Designing a minibinder for a DUF222 domain-containing protein

Target, a DUF222 domain-containing protein from Nocardiaceae (possibly one domain of it): MTVYSTDLTGLLATIKDTLGHRVAPALTDGTARQELAAVLEQLDNLTQRIAWDQAALAQTCERTEALATRLGLAPAGDVHAGVDALRARRRDVSDVLRAAYRDGAPRAGLVESVLEFSETDVAEQISVGLRAGLPI

Starting binder, a helical design of 70 residues: SKFEEKKEEAKEKLKEIKEFIEKSGLIKDPRISDYYDYLKGQIYLASNEEEAQDILNELEEFFSLAKYLA

Predicted structure:
């Protein structure tokens, strides 16, 4: 039985395999081969980004809800409701945090929890090309 | 456009934050400097008005945290 799949990683792997094993050997022009090699490298990078992003999203949803619970927010109905829901939930958390800082009375340990959350979040989302060398 | 205006506003806010964390010495804490670099990268990645607004809110939160820590 053939199972329908929307697995983006698998789809990209199939595209890479076709280009690398069937199309690349058929090219005799050196410039065309170099351009195709660059495309294959870009597909490798995209494949890694998609797989990492999906796993990171699930973990980020769970960590965000844990922080929201610590702040006393009502539980989310579906913690894994996708990127838009995650962004909305993070806005709720941010609003509570900004109010706590503005009032000058964040609870003991809250600031450390936020730093720990941010450190983990940053470590999971750092792009090599977005380092301190970018202009401001 | 609103997107470009918010993106420029975010860059200006980030500059203000950078000056504050440098003056206060917070920039020497890797948790602060890494978060600053992360937000800087997010500004350049923003591709629409909603993303730019989220970054502005996050910059305000980070600035508030930095002011508390200083």
């Amino acid at each position: 039985m053939t199972v329908y799949s929307t697995d983006l990683t698998g789809l990209l792997a199939t595209i890479k395999d076709t280009l690398g094993h069937r199309v690349a050997p058929a090219l005799t022009d050196g410039t065309a081969r170099q351009e195709l090699a660059a495309v294959l490298e870009q597909l490798d990078n995209l494949t890694q980004r998609i797989a990492w992003d999906q796993a990171a999203l699930a973990q980020t949803c769970e960590r965000t809800e844990a922080l929201a619970t610590r702040l006393g927010l009502a539980p989310a109905g579906d913690v894994h409701a996708g990127v838009d829901a995650l962004r909305a939930r993070r806005r709720d958390v941010s609003d509570v945090l900004r109010a706590a800082y503005r009032d000058g009375a964040p609870r003991a340990g809250l600031v450390e929890s936020v730093l720990e959350f941010s450190e983990t979040d940053v470590a999971e989302q750092i792009s090599v090309g977005l380092r301190a060398g970018l202009p401001i | 456009s609103k997107f470009e205006e918010k993106k420029e506003e975010a860059k200006e806010k980030l500059k203000e934050i950078k000056e504050f964390i440098e003056k206060s010495g917070l920039i020497k804490d890797p948790r602060i400097s890494d978060y600053y670099d992360y937000l800087k990268g997010q500004i350049y990645l923003a591709s629409n008005e909603e993303e730019a607004q989220d970054i502005l809110n996050e910059l305000e939160e980070f600035f508030s945290l930095a002011k508390y820590l200083a």

The target site is mostly helical. It offers charged residues (Arg91, Arg98, Arg102, Glu119), polar ones (Ser94, Ser118, Gln125) and hydrophobic or aromatic ones (Leu97, Tyr101, Val111, Leu115, Val122, Ile126), plus Pro106 in a loop. All structures and effects described here are computed, not measured.

Each variant is made from, and compared with, the best design so far, called the incumbent. Mutations are always in the binder, and the partners named for binder residues belong to the target.

1. Q: In helix 2, Asp34 grazes target Val122 and Gly41 grazes Leu134. In helix 3, Glu61 hydrogen-bonds to Ser94 and lies against Leu97 and Arg98. Would changing aspartate 34 to leucine, glycine 41 to tyrosine and glutamate 61 to lysine improve the binder? A: Probably not; it looks worse, with no reliable binding pose. Tyrosine may crowd the space glycine leaves, and lysine may repel Arg98.

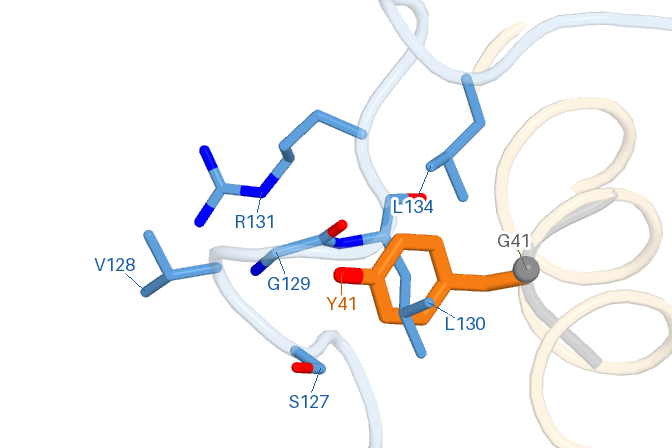
Glycine 41 to tyrosine, overlaid on the earlier pose near target Leu130, Arg131 and Leu134, with the old side chain gray, the new orange and the target blue. The close-ups each come from a single predicted structure, whose polar contacts are dashed; only those that persist from model to model count as bonds in the text.

2. Q: Tyr38, in helix 2, rests against target Val122 and Gln125, while Asp34 and Gly41 make only glancing contact. After changing aspartate 34 to asparagine, tyrosine 38 to leucine and glycine 41 to serine, how well does the design bind? A: Probably far better, and this variant becomes the incumbent. Leu38 keeps tyrosine's partners, Asn34 brushes Val122 and Ile126, and Ser41 brushes Leu130 and Leu134. Binder Arg31 loses its salt bridge to Glu112. Compact leucine may fit Val122 better, although the credit cannot be divided.

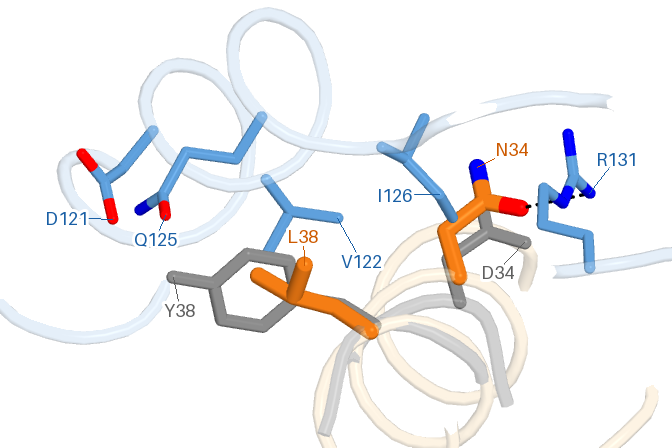
Tyrosine 38 to leucine and aspartate 34 to asparagine, near target Val122, Gln125 and Ile126.

3. Q: Tyr35 meets target Ser118 and Val122, Glu61 meets Ser94 and Arg98, and Leu69, ending helix 3, meets Leu115. True or false: changing tyrosine 35 to leucine, glutamate 61 to proline and leucine 69 to lysine would outperform the incumbent. A: False, it is predicted to underperform. Lys69 gains a salt bridge to Glu112, but Leu35 loses Ser118 and Pro61 loses the Ser94 hydrogen bond. Proline may also distort the helix.

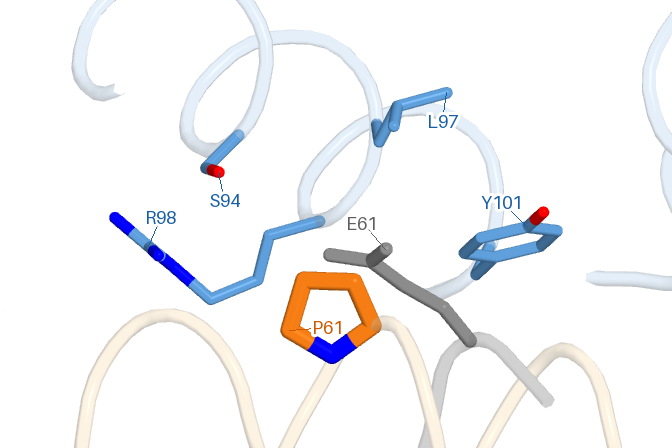
Glutamate 61 to proline, near target Ser94, Arg98 and Tyr101.

4. Q: Asn34 and Leu38 face target Val122, and Tyr68, in helix 3, covers Pro106 and Val111. How is binding affected by changing asparagine 34 to methionine, leucine 38 to methionine and tyrosine 68 to threonine? A: Very negatively, by prediction, and no dependable pose emerges. Threonine is probably too short to replace the ring's hydrophobic coverage, though either methionine could contribute.

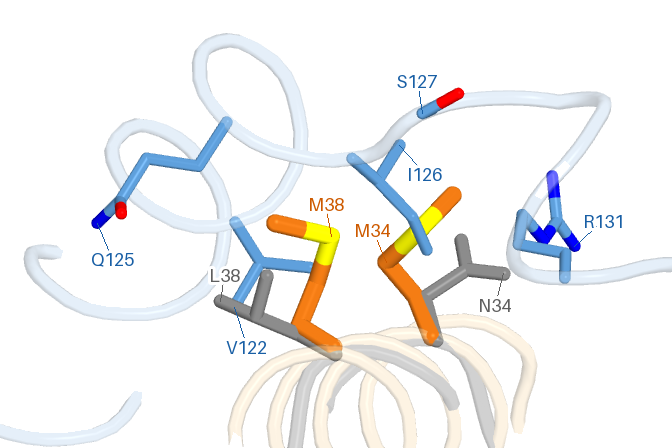
Leucine 38 and asparagine 34 to methionine, overlaid on the earlier pose near target Val122 and Ile126.

5. Q: Lys11, in helix 1, touches target Ile136, Tyr36 has no steady partner, and Glu61 hydrogen-bonds to Ser94. Is changing lysine 11 to glycine, tyrosine 36 to arginine and glutamate 61 to glutamine enhancing, neutral or detrimental for affinity? A: Strongly detrimental, in the prediction. Gly11 and Arg36 make no lasting contact. Gln61 lies against Ser94 and Leu97 but loses the hydrogen bond and Arg98. Binder Glu58 bonds to Ser94 instead, apparently without compensating.

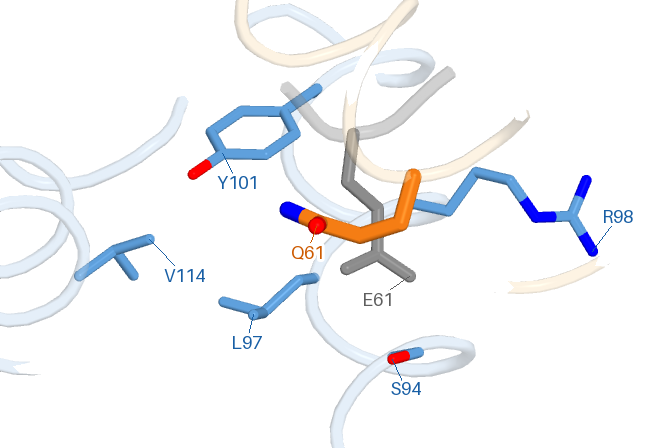
Glutamate 61 to glutamine, near target Ser94, Leu97 and Arg98.

6. Q: Lys13 has no steady partner, Leu38 meets target Val122 and Gln125, and Tyr44, in helix 2, meets Leu134. Would changing lysine 13 to arginine, leucine 38 to tyrosine and tyrosine 44 to phenylalanine improve the binder? A: Probably not; it looks far worse. Arg13 stays off the interface, Tyr38 keeps the same partners and Phe44 adds Pro135. Binder Asn57 loses Arg98. The new residues' contacts do not explain the drop, but it fits a preference for leucine at 38.

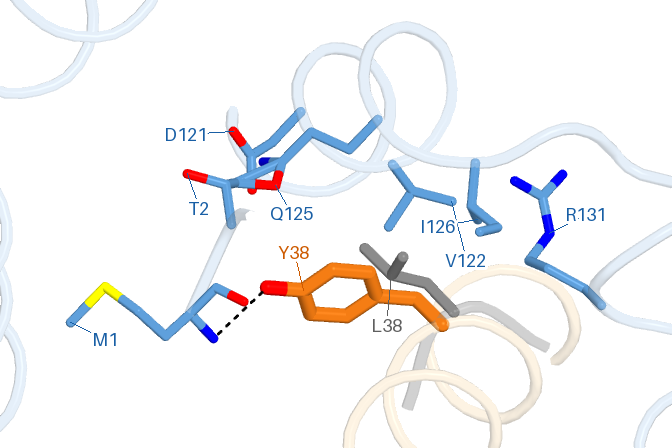
Leucine 38 to tyrosine, near target Val122 and Gln125.

7. Q: Lys18 has no steady partner, while Asn57 and Glu61, in helix 3, both touch target Arg98. After changing lysine 18 to arginine, asparagine 57 to leucine and glutamate 61 to alanine, how well does the design bind? A: Probably less well. Arg18 grazes Ile136, and Leu57 shifts to Arg91 and Ser94. Ala61 still touches Arg98 but cannot hydrogen-bond through its side chain. Hydrophobic residues may suit this polar stretch poorly.

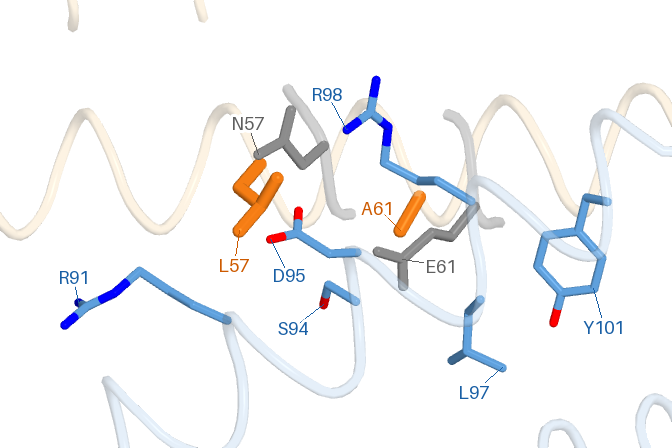
Glutamate 61 to alanine and asparagine 57 to leucine, near target Arg91, Ser94 and Arg98.

8. Q: Asp37 has no steady partner, Asn57 touches target Arg98, and Tyr68 covers Pro106 and Val111. True or false: changing aspartate 37 to serine, asparagine 57 to glutamine and tyrosine 68 to glutamine would outperform the incumbent. A: False, it is expected to fall far short, and its placement is uncertain. Glutamine's amide is plausibly a poor substitute for a ring against proline and valine.

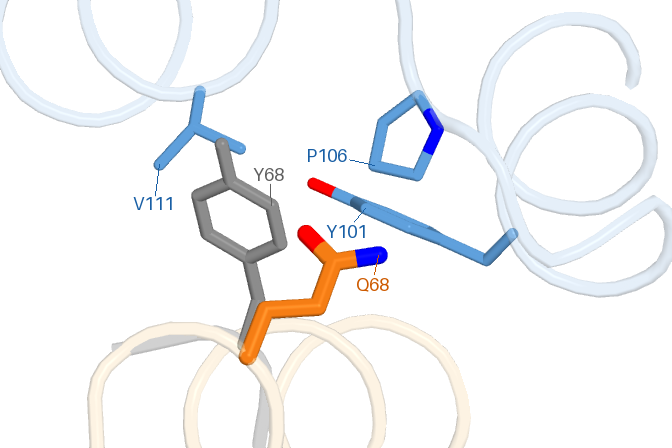
Tyrosine 68 to glutamine, overlaid on the earlier pose near target Pro106 and Val111.

9. Q: Leu38 rests on target Val122 and Gln125, and Glu50 and Asp54, early in helix 3, form salt bridges with Arg91. How is binding affected by changing leucine 38 to threonine, glutamate 50 to threonine and aspartate 54 to glutamine? A: Very negatively, as modelled, with no trustworthy pose. Neutral side chains cannot balance Arg91's charge, and threonine offers less hydrophobic surface than leucine. Either loss could matter.

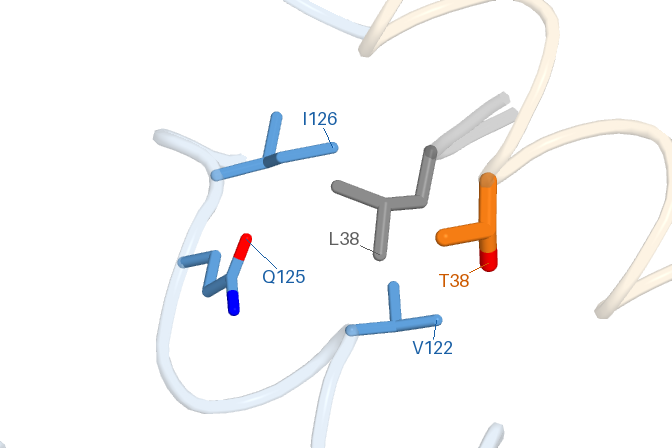
Leucine 38 to threonine, near target Val122, Gln125 and Ile126.

10. Q: Glu61 hydrogen-bonds to target Ser94 and lies against Arg98. Is changing only glutamate 61 to glutamine enhancing, neutral or detrimental for affinity? A: Predicted to be strongly detrimental, leaving no convincing pose. Glutamine is nearly the same shape, so the negative charge probably matters, both for accepting the hydrogen bond and for sitting beside arginine. This mutation could by itself account for variant 5.

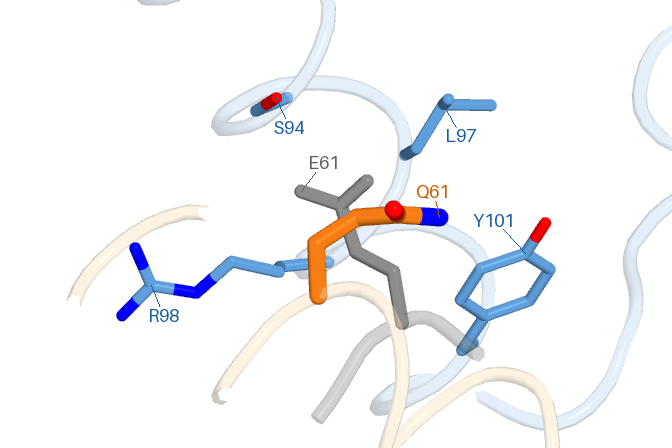
Glutamate 61 to glutamine, near target Ser94, Arg98 and Tyr101.

11. Q: Lys11 touches target Ile136, Glu51 forms a salt bridge with Arg87, and Leu65, in helix 3, skims Tyr101, Val111, Val114 and Leu115. Would changing lysine 11 to glutamine, glutamate 51 to methionine and leucine 65 to phenylalanine improve the binder? A: Probably not; it looks worse. Gln11 loses Ile136, Met51 trades Arg87 for Val3, and Phe65 presses more fully into its hydrophobic patch. Any benefit from that packing is evidently not enough.

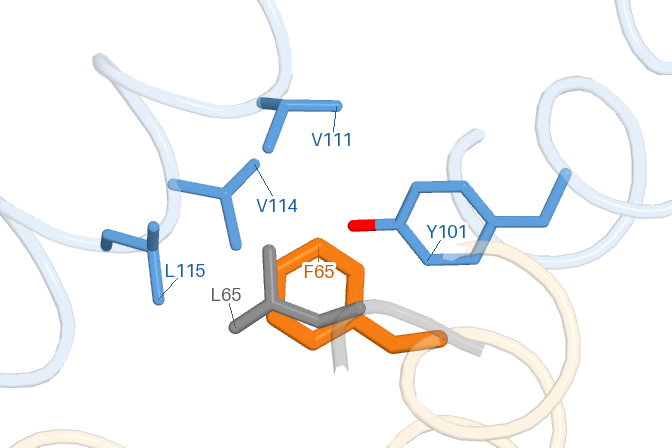
Leucine 65 to phenylalanine, near target Tyr101, Val111, Val114 and Leu115.

12. Q: Asn34 brushes target Val122 and Ile126, Tyr44 meets Leu134, and Tyr68 covers Pro106 and Val111. After changing asparagine 34 to aspartate, tyrosine 44 to phenylalanine and tyrosine 68 to serine, how well does the design bind? A: Probably far less well, and the pose is unresolved. As in variants 4 and 8, losing the ring at 68 is a suspect, though restoring charge at 34 beside hydrophobic residues may also hurt.

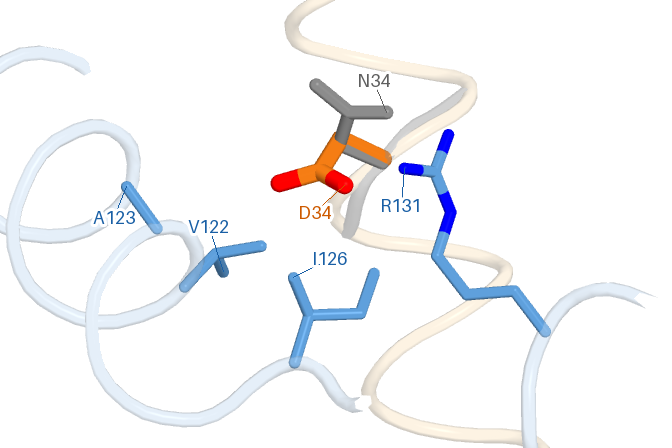
Asparagine 34 to aspartate, overlaid on the earlier pose near target Val122 and Ile126.

13. Q: In helix 2, Gln42 grazes target Gln125 and Leu45 grazes Leu130, while Glu51 pairs with Arg87. True or false: changing glutamine 42 to asparagine, leucine 45 to phenylalanine and glutamate 51 to methionine would outperform the incumbent. A: True, by prediction, and it becomes the new incumbent. Asn42 still grazes Gln125, Phe45 settles against Leu134, and Met51 has no steady partner. The ring's hydrophobic contact may help, but it is not tested alone. The Arg87 salt bridge appears dispensable.

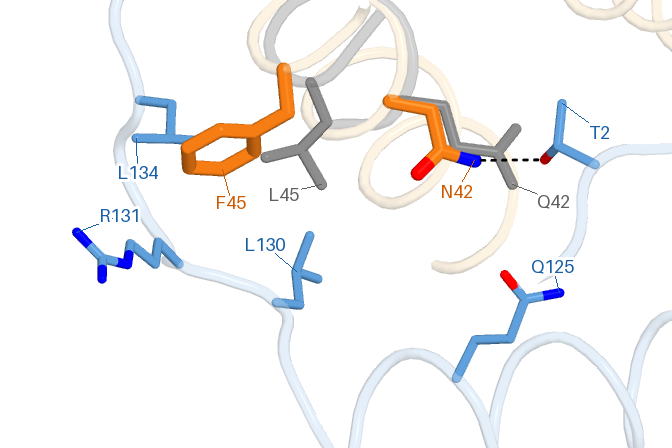
Leucine 45 to phenylalanine and glutamine 42 to asparagine, near target Gln125, Leu130 and Leu134.

14. Q: Tyr44 lies along target Leu134, Pro135 and Ile136, Phe45 meets Leu134, and Asp54 pairs with Arg91. How is binding affected by changing tyrosine 44 to leucine, phenylalanine 45 to isoleucine and aspartate 54 to glycine? A: Very negatively, in the prediction. The pose shifts, none of the new residues holds a contact, and binder Glu50 also loses Arg91. Removing the rings and the acid probably loosens separate anchors at once.

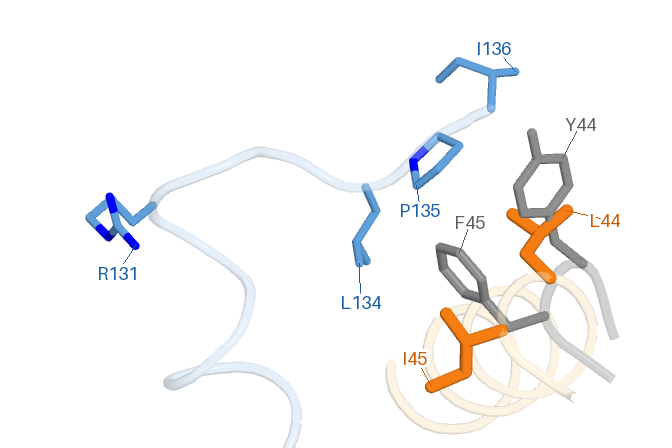
Tyrosine 44 to leucine and phenylalanine 45 to isoleucine, near target Leu134, Pro135 and Ile136.

15. Q: Ser64, in helix 3, sits against target Tyr101. Is changing serine 64 to glycine enhancing, neutral or detrimental for affinity? A: Predicted to be enhancing, so this variant takes over as the incumbent. Gly64 only skims Tyr101. Glycine usually destabilizes helices, but here it may relieve crowding against the ring; the contacts alone do not settle why.

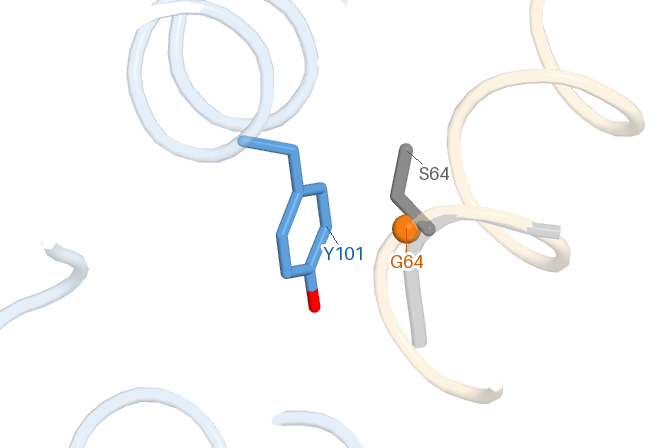
Serine 64 to glycine, beside target Tyr101.

16. Q: Asp54 pairs with target Arg91, Glu60 touches Arg98 and pairs with Arg102, and Leu65 meets Leu115. Would changing aspartate 54 to proline, glutamate 60 to serine and leucine 65 to methionine improve the binder? A: Probably not; it looks far worse. Met65 adds Tyr101 and Val111, but Pro54 loses contact, Ser60 only grazes Arg98, and binder Glu50 releases Arg91. Lost salt bridges and a proline within helix 3 are likely costs.

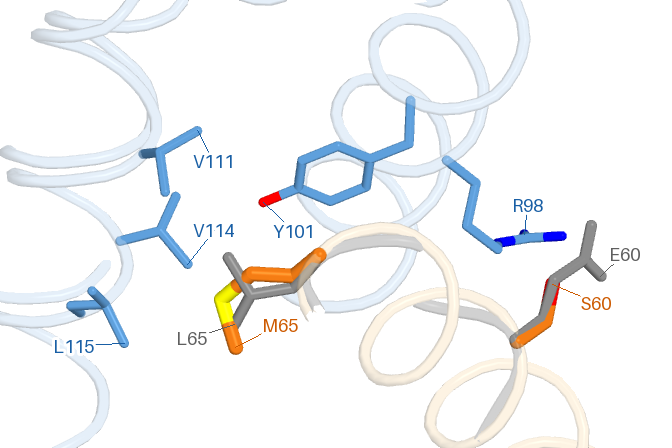
Leucine 65 to methionine and glutamate 60 to serine, with the old binder overlaid on the new pose near target Arg98, Tyr101 and Leu115.

17. Q: Tyr35, in helix 2, lies against target Ser118 and Val122. After changing tyrosine 35 to tryptophan, how well does the design bind? A: Probably about as well as before, so the incumbent stays. Trp35 keeps the same partners, and binder Leu65 adds Val111 and Val114. The site seems to accept either ring without rewarding the larger one.

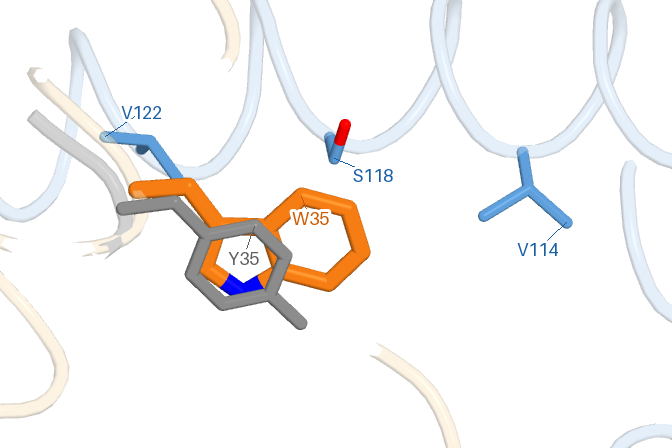
Tyrosine 35 to tryptophan, near target Val114, Ser118 and Val122.

18. Q: Ile21, in helix 1, has no steady partner, Leu38 meets target Val122 and Gln125, and Leu65 meets Leu115. True or false: changing isoleucine 21 to leucine, leucine 38 to serine and leucine 65 to isoleucine would outperform the incumbent. A: False, it is expected to do far worse. Leu21 stays off the interface and Ser38 loses Gln125. Ile65 adds Tyr101 and Val114, but binder Leu69 loses Leu115. Serine may be too small and polar for position 38.

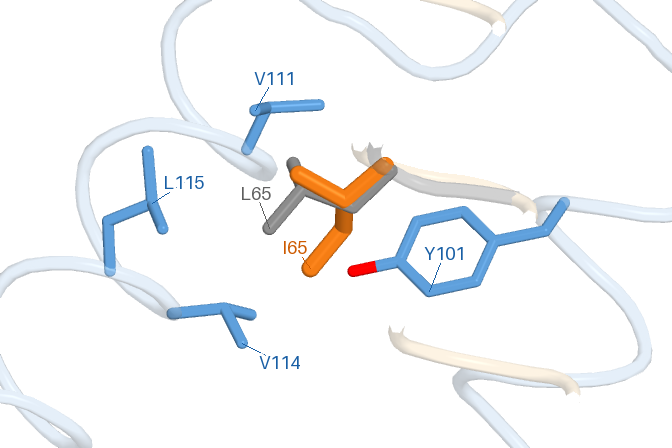
Leucine 65 to isoleucine, with the old binder overlaid on the new pose near target Tyr101, Val114 and Leu115.

The best design is variant 15, which also carries the mutations of variants 2 and 13. It has a confidently modelled interface and is predicted to bind far better than the start.

Final binder: SKFEEKKEEAKEKLKEIKEFIEKSGLIKDPRISNYYDLLKSNIYFASNEEMAQDILNELEEFFGLAKYLA

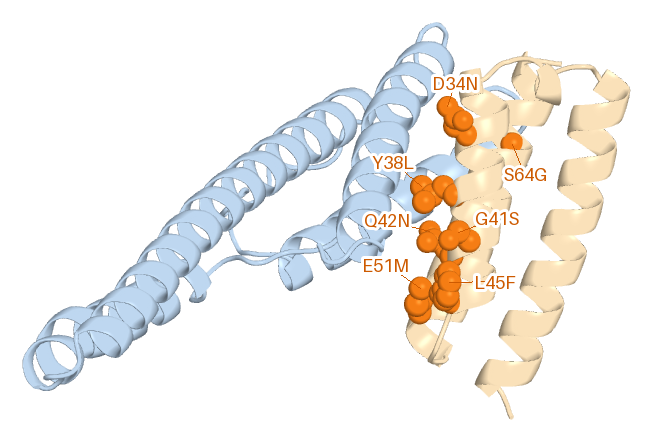
The final complex, with the target pale blue, the binder pale orange and side chains that differ from the start as orange spheres.

The predictions favor acids on binder helix 3 facing the target's arginines: Glu50 and Asp54 at Arg91, Glu60 at Arg102, and Glu61 at Ser94 and Arg98. Single mutations give the firmest evidence, supporting glutamate at 61, glycine over serine at 64, and either tyrosine or tryptophan at 35.

Combined mutations suggest keeping leucine at 38 against target Val122, tyrosine at 68 over Pro106 and Val111, and aromatic rings at 44 and 45 near Leu134. Binder Arg31, Leu65 and Leu69 complete the packing around target Leu115, and Asn57 supports the contact with Arg98.

The predictions disfavor variants that neutralize those acids, put proline in helix 3, or place small or polar residues at 38 or 68. Extra contact from position 65 brings no predicted gain in the combinations tried.